Interviewer: The target is the tail terminator protein from an unclassified member of the Caudoviricetes.

Target sequence: MNPIEARNAMLDRFVEAWKPTGFQYRVENMKALDGQPAIPTGDSPWAKVTIRHEDGATTSLTGAHGVRRYEAVGYIIVQLFAPSGDANTKLYELADMLVSAFTKLTPHDCITYSRQRFQEKPGATGMAQVNFFTDFSYESER

Starting nanobody, numbered sequentially along the chain: QVQLVESGGGLVQPGRSLRLSCAASGYSVSEYLSAWYRQAPGKQRELVASIFLSGVPKYADSVKGRFTISRDNGKNTVYLQMNSLKPEDTAVYYCNVDGTGYWGQGTQVTVSS

Co-folded model of the target and the binder:
């Protein structure tokens, strides 16, 4: 699995979970659409998704003529934003939904997710923030 | 500037087919989930079909087996092939770039005898 395929699979899992909410989201380092603010306006919840790869380690040799397999590792951050004033009720609902989405087993998924967790963050005036995290790993060849 | 232009709607008899097009500009359709929604008079807008970044399609139960979503990255266009149309498919059909709040203007589909 290459990084583009992995990114698309990770984003598809997030999007499948997020789409029923009807709320907006942004992906870090994706070109903003013209006429769209980088930060959504209004009083609706929204999310920013960031994928970070870290250094991997060789997990095994595939045994085929110098081809090596290694574990690509990293984490996904989903920054969740919602109007303040409900003691984070909406944000906890969204974070828990993402915990469920990334713990769900899929028979054909080539990516392993682990350590789903979330942490409250200082928000902007009128907006509260909770960050959701999951670690990921997948096999890559060199 | 981002634009989504729906076309291909019209008046057709039950059992006929239409192909809707959503021509996108200002972004690449391969980088976002694209979706078709529809809204009948007096009803809420409902999801009809989605095409994910990986190219995987998903459909509402009411249209499975009759409608097919696809995209052509070279033409930057998303399509909805609608076969075996029924009167209950009558609606304004909208294309949408998921997660951005951006919508096209819509195209009317009317299915009646």
């Amino acid at each position: 699995m290459n990084p583009i395929e992995a990114r698309n699979a990770m984003l598809d899992r997030f999007v499948e979970a997020w789409k029923p909410t009807g709320f907006q989201y942004r992906v870090e380092n994706m070109k903003a659409l013209d006429g769209q603010p980088a930060i959504p306006t209004g009083d609706s919840p929204w999310a920013k998704v960031t994928i970070r790869h870290e250094d991997g380690a060789t997990t095994s040799l595939t045994g085929a003529h110098g081809v090596r397999r290694y574990e690509a590792v990293g984490y996904i951050i989903v920054q969740l934003f919602a109007p303040s004033g409900d003691a984070n009720t909406k944000l906890y609902e969204l974070a828990d939904m993402l915990v469920s989405a990334f713990t769900k087993l899929t028979p054909h998924d080539c990516i392993t997710y682990s350590r789903q967790r979330f942490q409250e963050k200082p928000g902007a005036t009128g907006m509260a923030q909770v960050n959701f995290f999951t670690d990921f790993s997948y096999e890559s060849e060199r | 500037q981002v634009q989504l232009v729906e076309s291909g709607g019209g008046l057709v008899q039950p059992g006929r087919s239409l192909r809707l097009s959503c021509a996108a500009s200002g972004y690449s359709v391969s980088e976002y989930l694209s979706a078709w929604y529809r809204q009948a008079p007096g009803k809420q807008r409902e999801l009809v079909a989605s095409i994910f970044l990986s190219g995987v399609p998903k459909y509402a139960d009411s249209v499975k087996g009759r409608f097919t979503i696809s995209r052509d990255n070279g033409k930057n266009t998303v399509y909805l092939q609608m076969n075996s149309l029924k009167p209950e498919d009558t609606a304004v059909y909208y294309c949408n770039v998921d997660g951005t709040g951006y919508w096209g203007q819509g195209t009317q589909v009317t299915v009646s005898s």

Designer: Every structure and binding effect here is a computational prediction, with no experimental measurement behind it.

Interviewer: The first variant is T100S, in the binder's CDR3. What does the threonine touch?

Designer: That is unclear, since the starting nanobody has no reliable placement on the target. The substitution is predicted to be harmless, with binding about the same. Trimming a methyl group leaves the placement just as uncertain, and the starting design stays the parent.

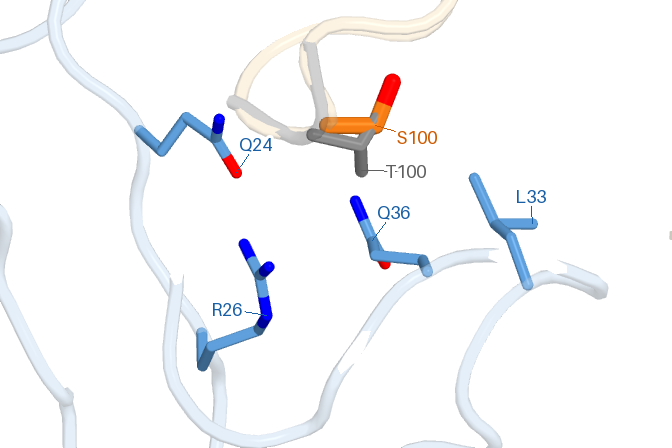
Binder substitution T100S near target Q24, R26, L33 and Q36, with the old side chain gray, the new one orange and target residues blue. The close-ups each come from a single predicted structure, whose polar contacts are dashed; a bond that most other predictions lack is treated as absent in the text.

Interviewer: What about S28T and E31D in CDR1, with G99F in CDR3?

Designer: Their original contacts are equally uncertain. This variant is predicted to bind better and becomes the parent. A definite pose emerges: F99 rests against K19 in the target's helix, D31 grazes target R7 and M30, and T28 makes no lasting contact. A ring against lysine's hydrocarbon stem is a plausible gain, but the three substitutions share the credit.

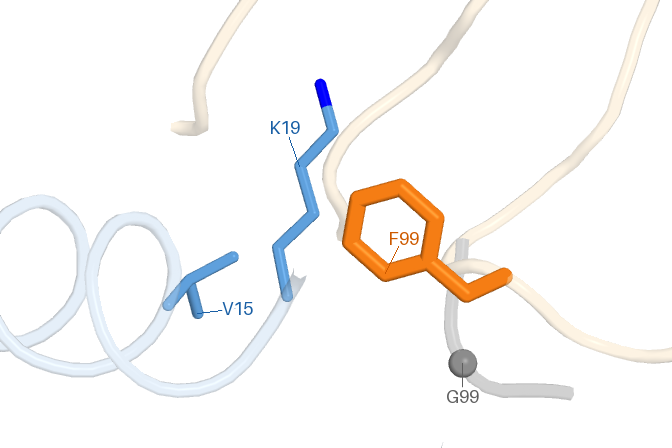
G99F beside target V15 and K19, with the old binder overlaid on the new pose.

Interviewer: Next come S50Q in CDR2 and D98V in CDR3.

Designer: Binder S50 hydrogen-bonds to target K19, while D98 lies against Y25, on a target strand, and hydrogen-bonds to it. The pair is predicted to diminish binding sharply, and no dependable pose remains. Valine's side chain cannot hydrogen-bond, and glutamine may be too long to replace serine.

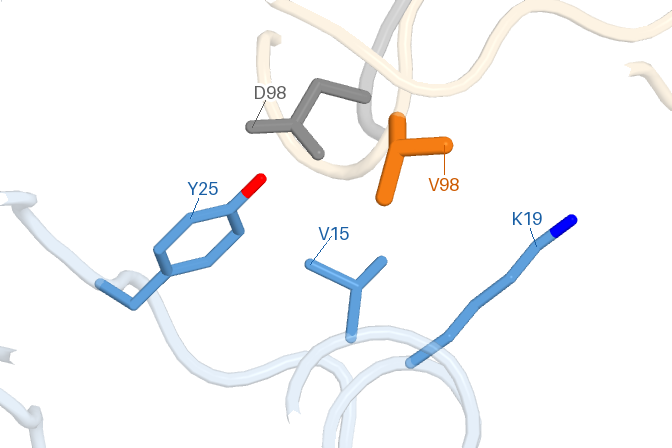
D98V with target V15, K19 and Y25.

Interviewer: And D98R alone, at that same contact with target Y25?

Designer: It is predicted to be very harmful, leaving the nanobody without a clear placement. Here one substitution is responsible. I infer that the site suits a short hydrogen-bond acceptor, whereas arginine is long, a donor, and positively charged near target K19.

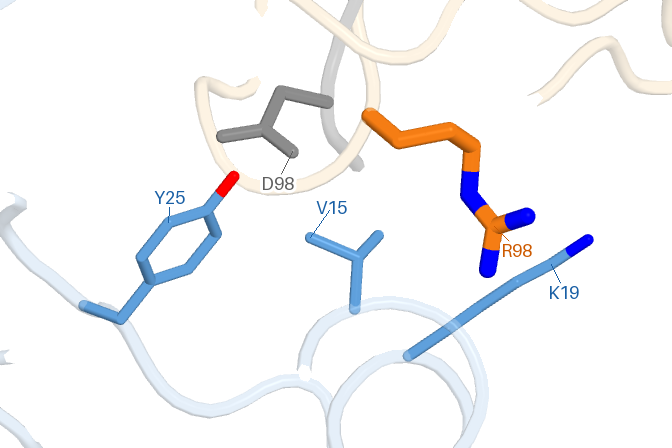
D98R overlaid on the parent's pose, near target V15, K19 and Y25.

Interviewer: How does Y32L in CDR1 fare with S50Y?

Designer: Binder Y32 nestles against M30 and L33 in a target loop and hydrogen-bonds to the backbone of target K31; S50 bonds to target K19. The variant is predicted to bind far worse, with no trustworthy pose. Leucine lacks tyrosine's ring and hydroxyl, and a tyrosine at 50 may crowd the interface. Either could be responsible.

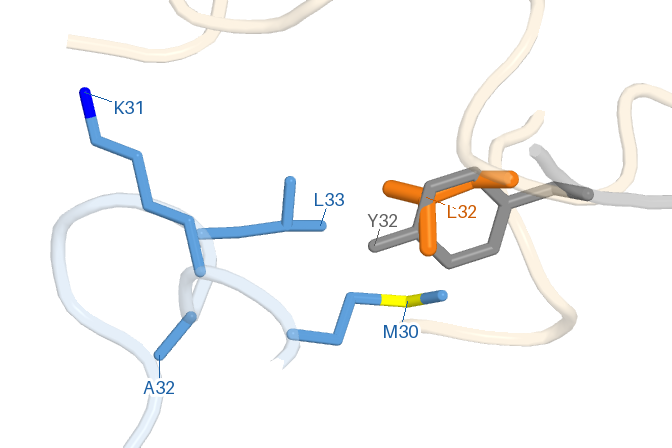
Y32L beside target M30, K31, A32 and L33.

Interviewer: Take L53S in CDR2, together with F99D and T100F.

Designer: Binder L53 sits against target N8 and L11, with its backbone bonded to target D12. F99 leans on target K19, and T100 just brushes target L33. These changes are predicted to diminish binding greatly, and the pose becomes uncertain. Two hydrophobic contacts turn polar at once, which probably outweighs anything the added ring offers.

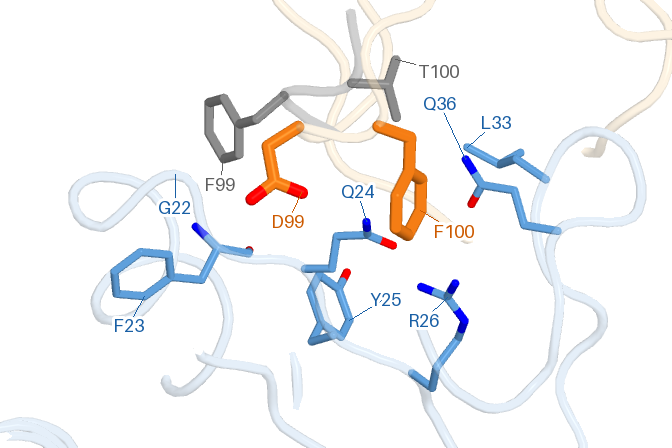
T100F and F99D overlaid on the parent's pose, near target G22 through R26, L33 and Q36.

Interviewer: What happens with L53N, V56I and F99Y?

Designer: Binder L53 and F99 hold those same helix contacts, and V56, in CDR2, skims target D12. Together the substitutions are predicted to be strongly harmful, and no convincing pose survives. Two look conservative, so I suspect the polar asparagine beside target L11, though nothing isolates it.

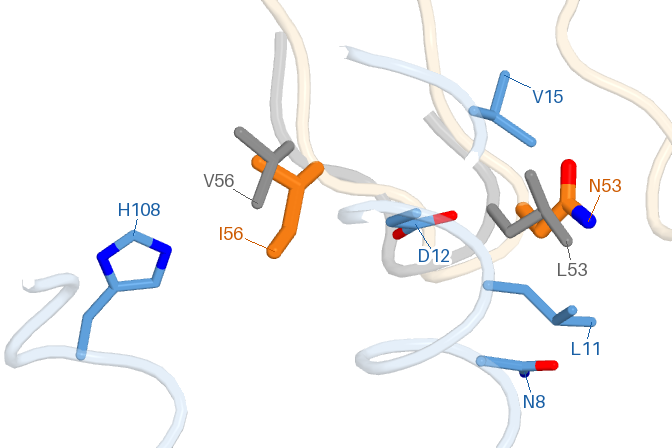
L53N and V56I with target N8, L11, D12, V15 and H108.

Interviewer: Now S54G in CDR2, plus F99L and Y102A in CDR3.

Designer: Binder S54 touches target N8 and bonds to target D12 through both backbone and side chain. F99 meets target K19, and Y102 lightly contacts target D34. The variant is predicted to bind much worse and cannot be placed reliably. Losing a hydroxyl that suits aspartate, along with two aromatic rings, likely leaves too little grip.

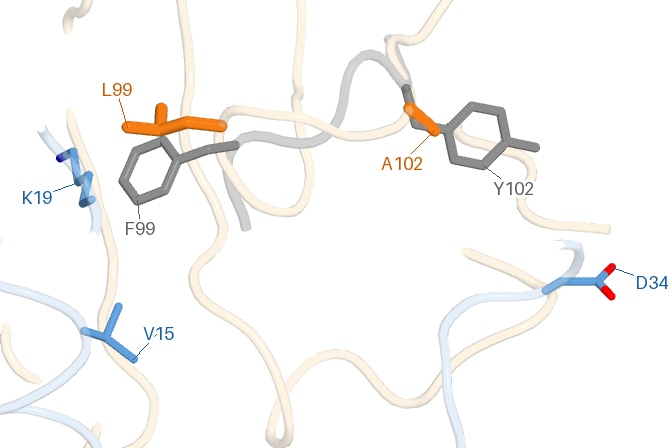
F99L and Y102A near target V15, K19 and D34.

Interviewer: And the combination of Y32M, L53G and D98G?

Designer: These binder residues contact, respectively, the target's loop around K31, its helix around L11 and its strand at Y25. Replacing them is predicted to diminish binding severely, with no settled pose. Three separate footholds change, and the glycines may also loosen the binder's loops.

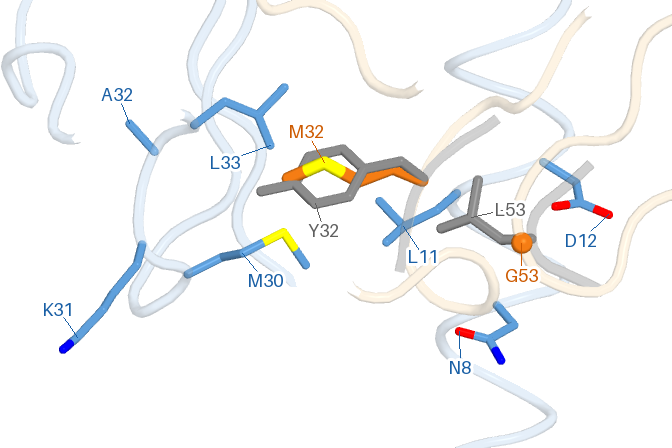
Y32M and L53G overlaid on the parent's pose, with target N8, L11, D12 and M30 through L33.

Interviewer: Suppose the binder's L33, in CDR1, changes too: L33V with T100S.

Designer: That leucine presses on target V15, and T100 grazes the target's own L33. The pair is predicted to be helpful and is carried forward. Binder V33 and S100 keep the same contacts, so these don't explain the gain. T100S made no difference earlier, but that parent had no clear pose, so I cannot credit valine alone.

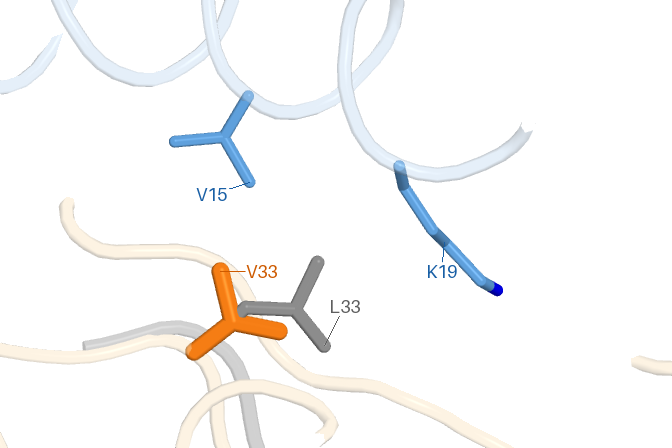
Binder L33V beside target V15 and K19.

Interviewer: What do F52N, L53T and D98K do?

Designer: Binder F52, in CDR2, spans target D12, V15 and E16, while L53 meets target N8 and L11, and D98 bonds to target Y25. The variant is predicted to bind far worse, and its placement is unresolved. It gives up hydrophobic cover on the helix and repeats the charge reversal at 98, both plausible causes.

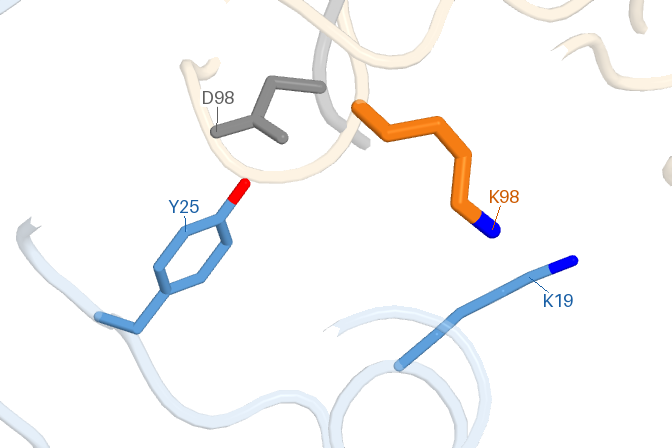
D98K overlaid on the parent's pose, near target K19 and Y25.

Interviewer: What about F52W by itself?

Designer: Starting from phenylalanine's contacts with target D12, V15 and E16, this is predicted to boost binding, giving a new parent. Tryptophan covers the same three residues. Binder D31 gains contact with target M30, while binder V33 loses target V15. A broad aromatic face seems to suit this stretch of helix, though the contacts don't show why tryptophan is favored here.

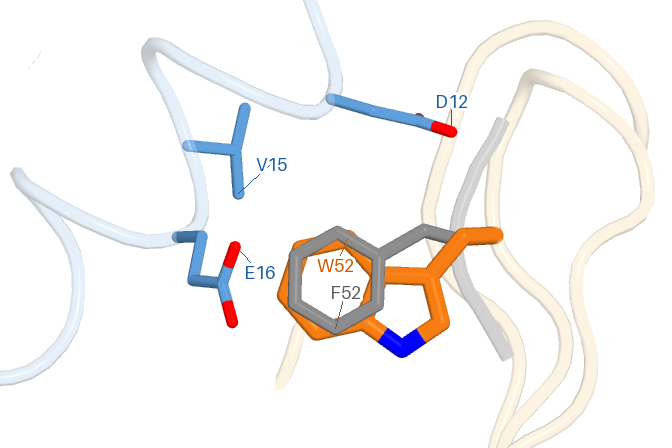
F52W against target D12, V15 and E16.

Interviewer: Then V56K and P57T in CDR2, with G101D in CDR3?

Designer: None of the three old residues touches the target consistently. The variant is predicted to bind better and takes over as parent. K56 forms a salt bridge with target E16, the likeliest reason, though untested alone; T57 and D101 make no stable contact. Binder G26 gains a backbone bond to target D34 as binder V2 loses one, and binder Y32 slips off target M30.

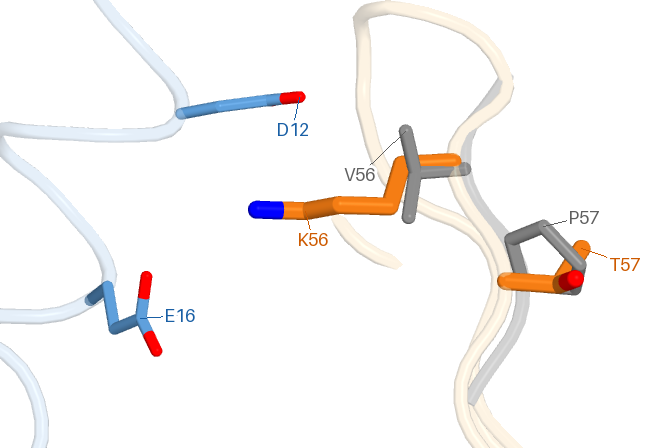
V56K and P57T near target D12 and E16.

Interviewer: How about Y27F in CDR1, W52F, and V97R in CDR3?

Designer: Binder Y27 and V97 both lie against target L33, and W52 now reaches target K19 as well as D12, V15 and E16. The set is predicted to be helpful, and all three are kept. F27 and R97 retain target L33, and R97 adds a hydrogen bond to the backbone of target K31. F52 gives up only K19.

In the binder's framework, V2 gains contact with target K31 and backbone bonds to target D34, while binder Q1 and G26 release D34 and binder D31 leaves target M30. A firmer hold on the target's loop may explain the gain. It doesn't show that reverting position 52 helps in itself.

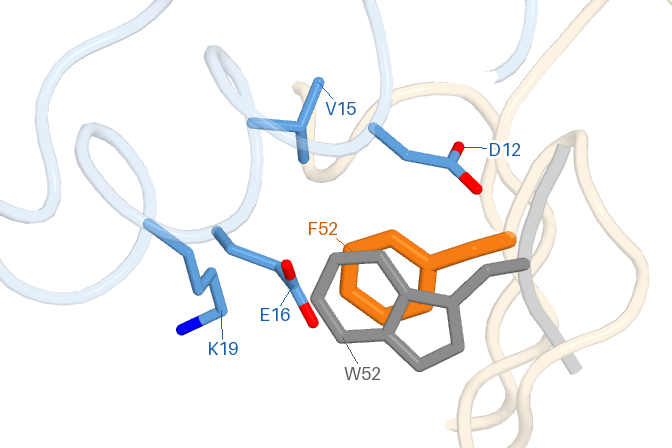
W52F with target D12, V15, E16 and K19.

Interviewer: Consider F27L, R97P and D98Y.

Designer: Binder F27 and R97 flank target L33, with R97 bonded to target K31's backbone and D98 to target Y25. This is predicted to be very harmful. L27 still meets L33, but P97 loses steady contact, and Y98 touches Y25 without a hydrogen bond. Framework contacts reshuffle too, with binder L4 leaving target L33 and V2 leaving K31. The two lost side-chain hydrogen bonds probably matter, and proline may distort CDR3.

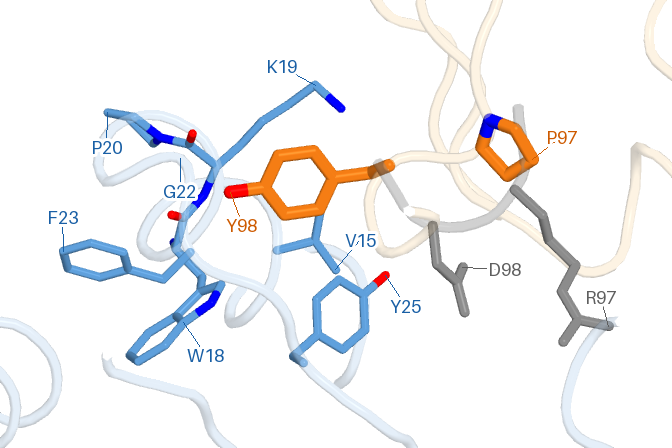
D98Y and R97P near target V15, W18, K19, P20, G22, F23 and Y25.

Interviewer: Where do D31E, L53I and D98G lead?

Designer: In this parent, binder D31 forms a salt bridge with target R7, L53 fits against target N8 and L11, and D98 bonds to target Y25. The variant is predicted to bind much worse, without a credible pose. The first two changes keep their chemistry but alter reach or shape. Glycine removes the carboxylate at 98, my main suspect.

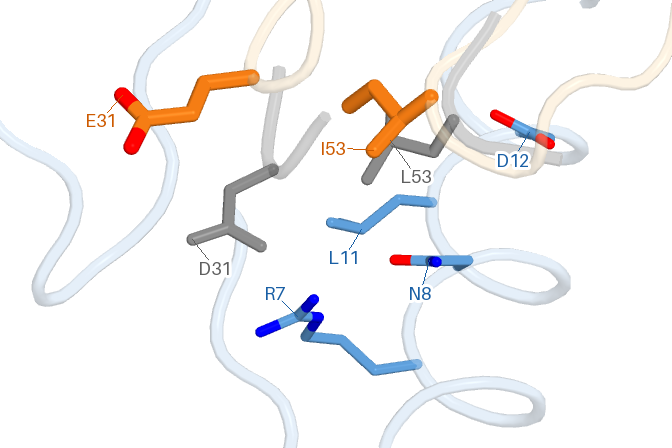
L53I and D31E beside target R7, N8, L11 and D12.

Interviewer: And Y32W paired with R97V?

Designer: Both old residues hydrogen-bond to the backbone of target K31; Y32 also contacts target M30, and R97 target L33. The pair is predicted to diminish binding heavily, leaving the pose in doubt. Valine cannot make arginine's bond, and tryptophan puts its donor elsewhere. Earlier parents held a pose with V97, which casts some suspicion on tryptophan.

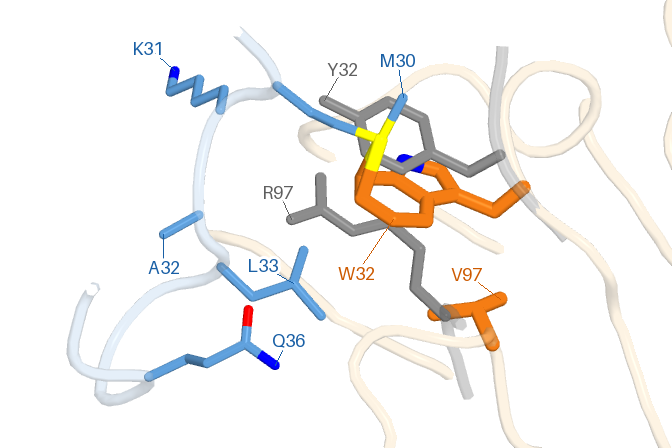
Y32W and R97V with target M30 through L33 and Q36.

Interviewer: What comes of Y32K, L53F and Y102G?

Designer: Binder Y32 holds target M30 and K31, and L53 sits by target N8, L11 and D12. Y102 now lies along target L33, G35 and Q36 and bonds to D34's backbone. The variant is predicted to bind far worse, and the pose shifts. K32 keeps the K31 bond but loses M30, while F53 extends to target V15 and M30. G102 makes no lasting contact, and binder V2 lets go of target K31 and D34. Extra contact at 53 apparently cannot offset the weakened hold on the loop.

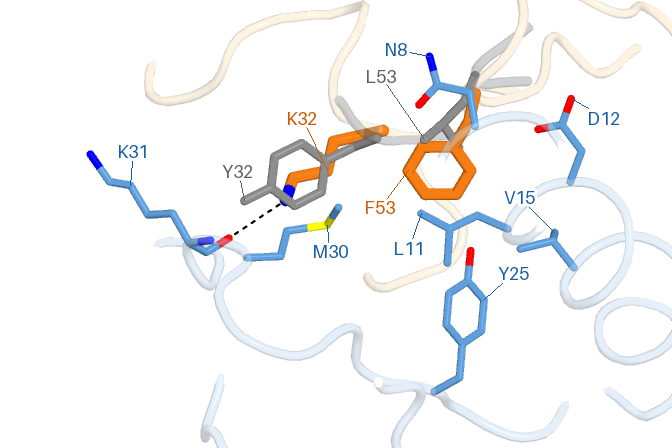
L53F and Y32K near target N8, L11, D12, V15, Y25, M30 and K31.

Interviewer: Which design comes out best overall?

Designer: The parent that arose from Y27F, W52F and V97R. It has a confidently modelled interface and is predicted to bind far better than the start. It carries Y27F, S28T, E31D, L33V, V56K, P57T, V97R, G99F, T100S and G101D, with position 52 back at phenylalanine.

Final sequence: QVQLVESGGGLVQPGRSLRLSCAASGFTVSDYVSAWYRQAPGKQRELVASIFLSGKTKYADSVKGRFTISRDNGKNTVYLQMNSLKPEDTAVYYCNRDFSDYWGQGTQVTVSS

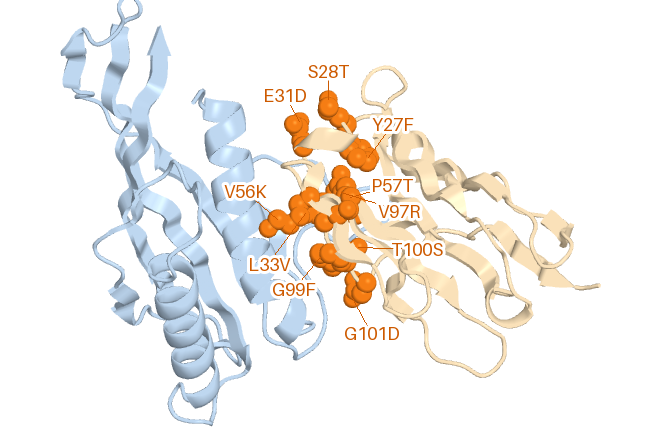
The final complex, with the target pale blue, the binder pale orange and side chains that differ from the start as orange spheres.

Interviewer: So what does this target want from a binder?

Designer: Along the target's helix, the predictions favor hydrophobic cover from the binder: an aromatic at 52, leucine at 53, valine at 33 and phenylalanine at 99. Polar partners complete it, with binder D31 at target R7, S54 at target D12, and K56 and K58 at target E16. At the strand, they favor binder D98 bonded to target Y25, with D101 engaging neighboring target Q24.

The target's loop appears to want its L33 surrounded, here by binder V2, L4, F27, R97 and Y102, and its backbone hydrogen-bonded, at K31 by binder Y32 and R97 and at D34 by binder V2 and Y102.

The predictions argue against replacing binder Y32, L53, D98 or F99, since every variant that does so is predicted to bind far worse. For Y32, L53 and F99, that evidence comes only from combined substitutions. The clearest single thing to avoid is trading the short, acidic D98 for a long, positive arginine.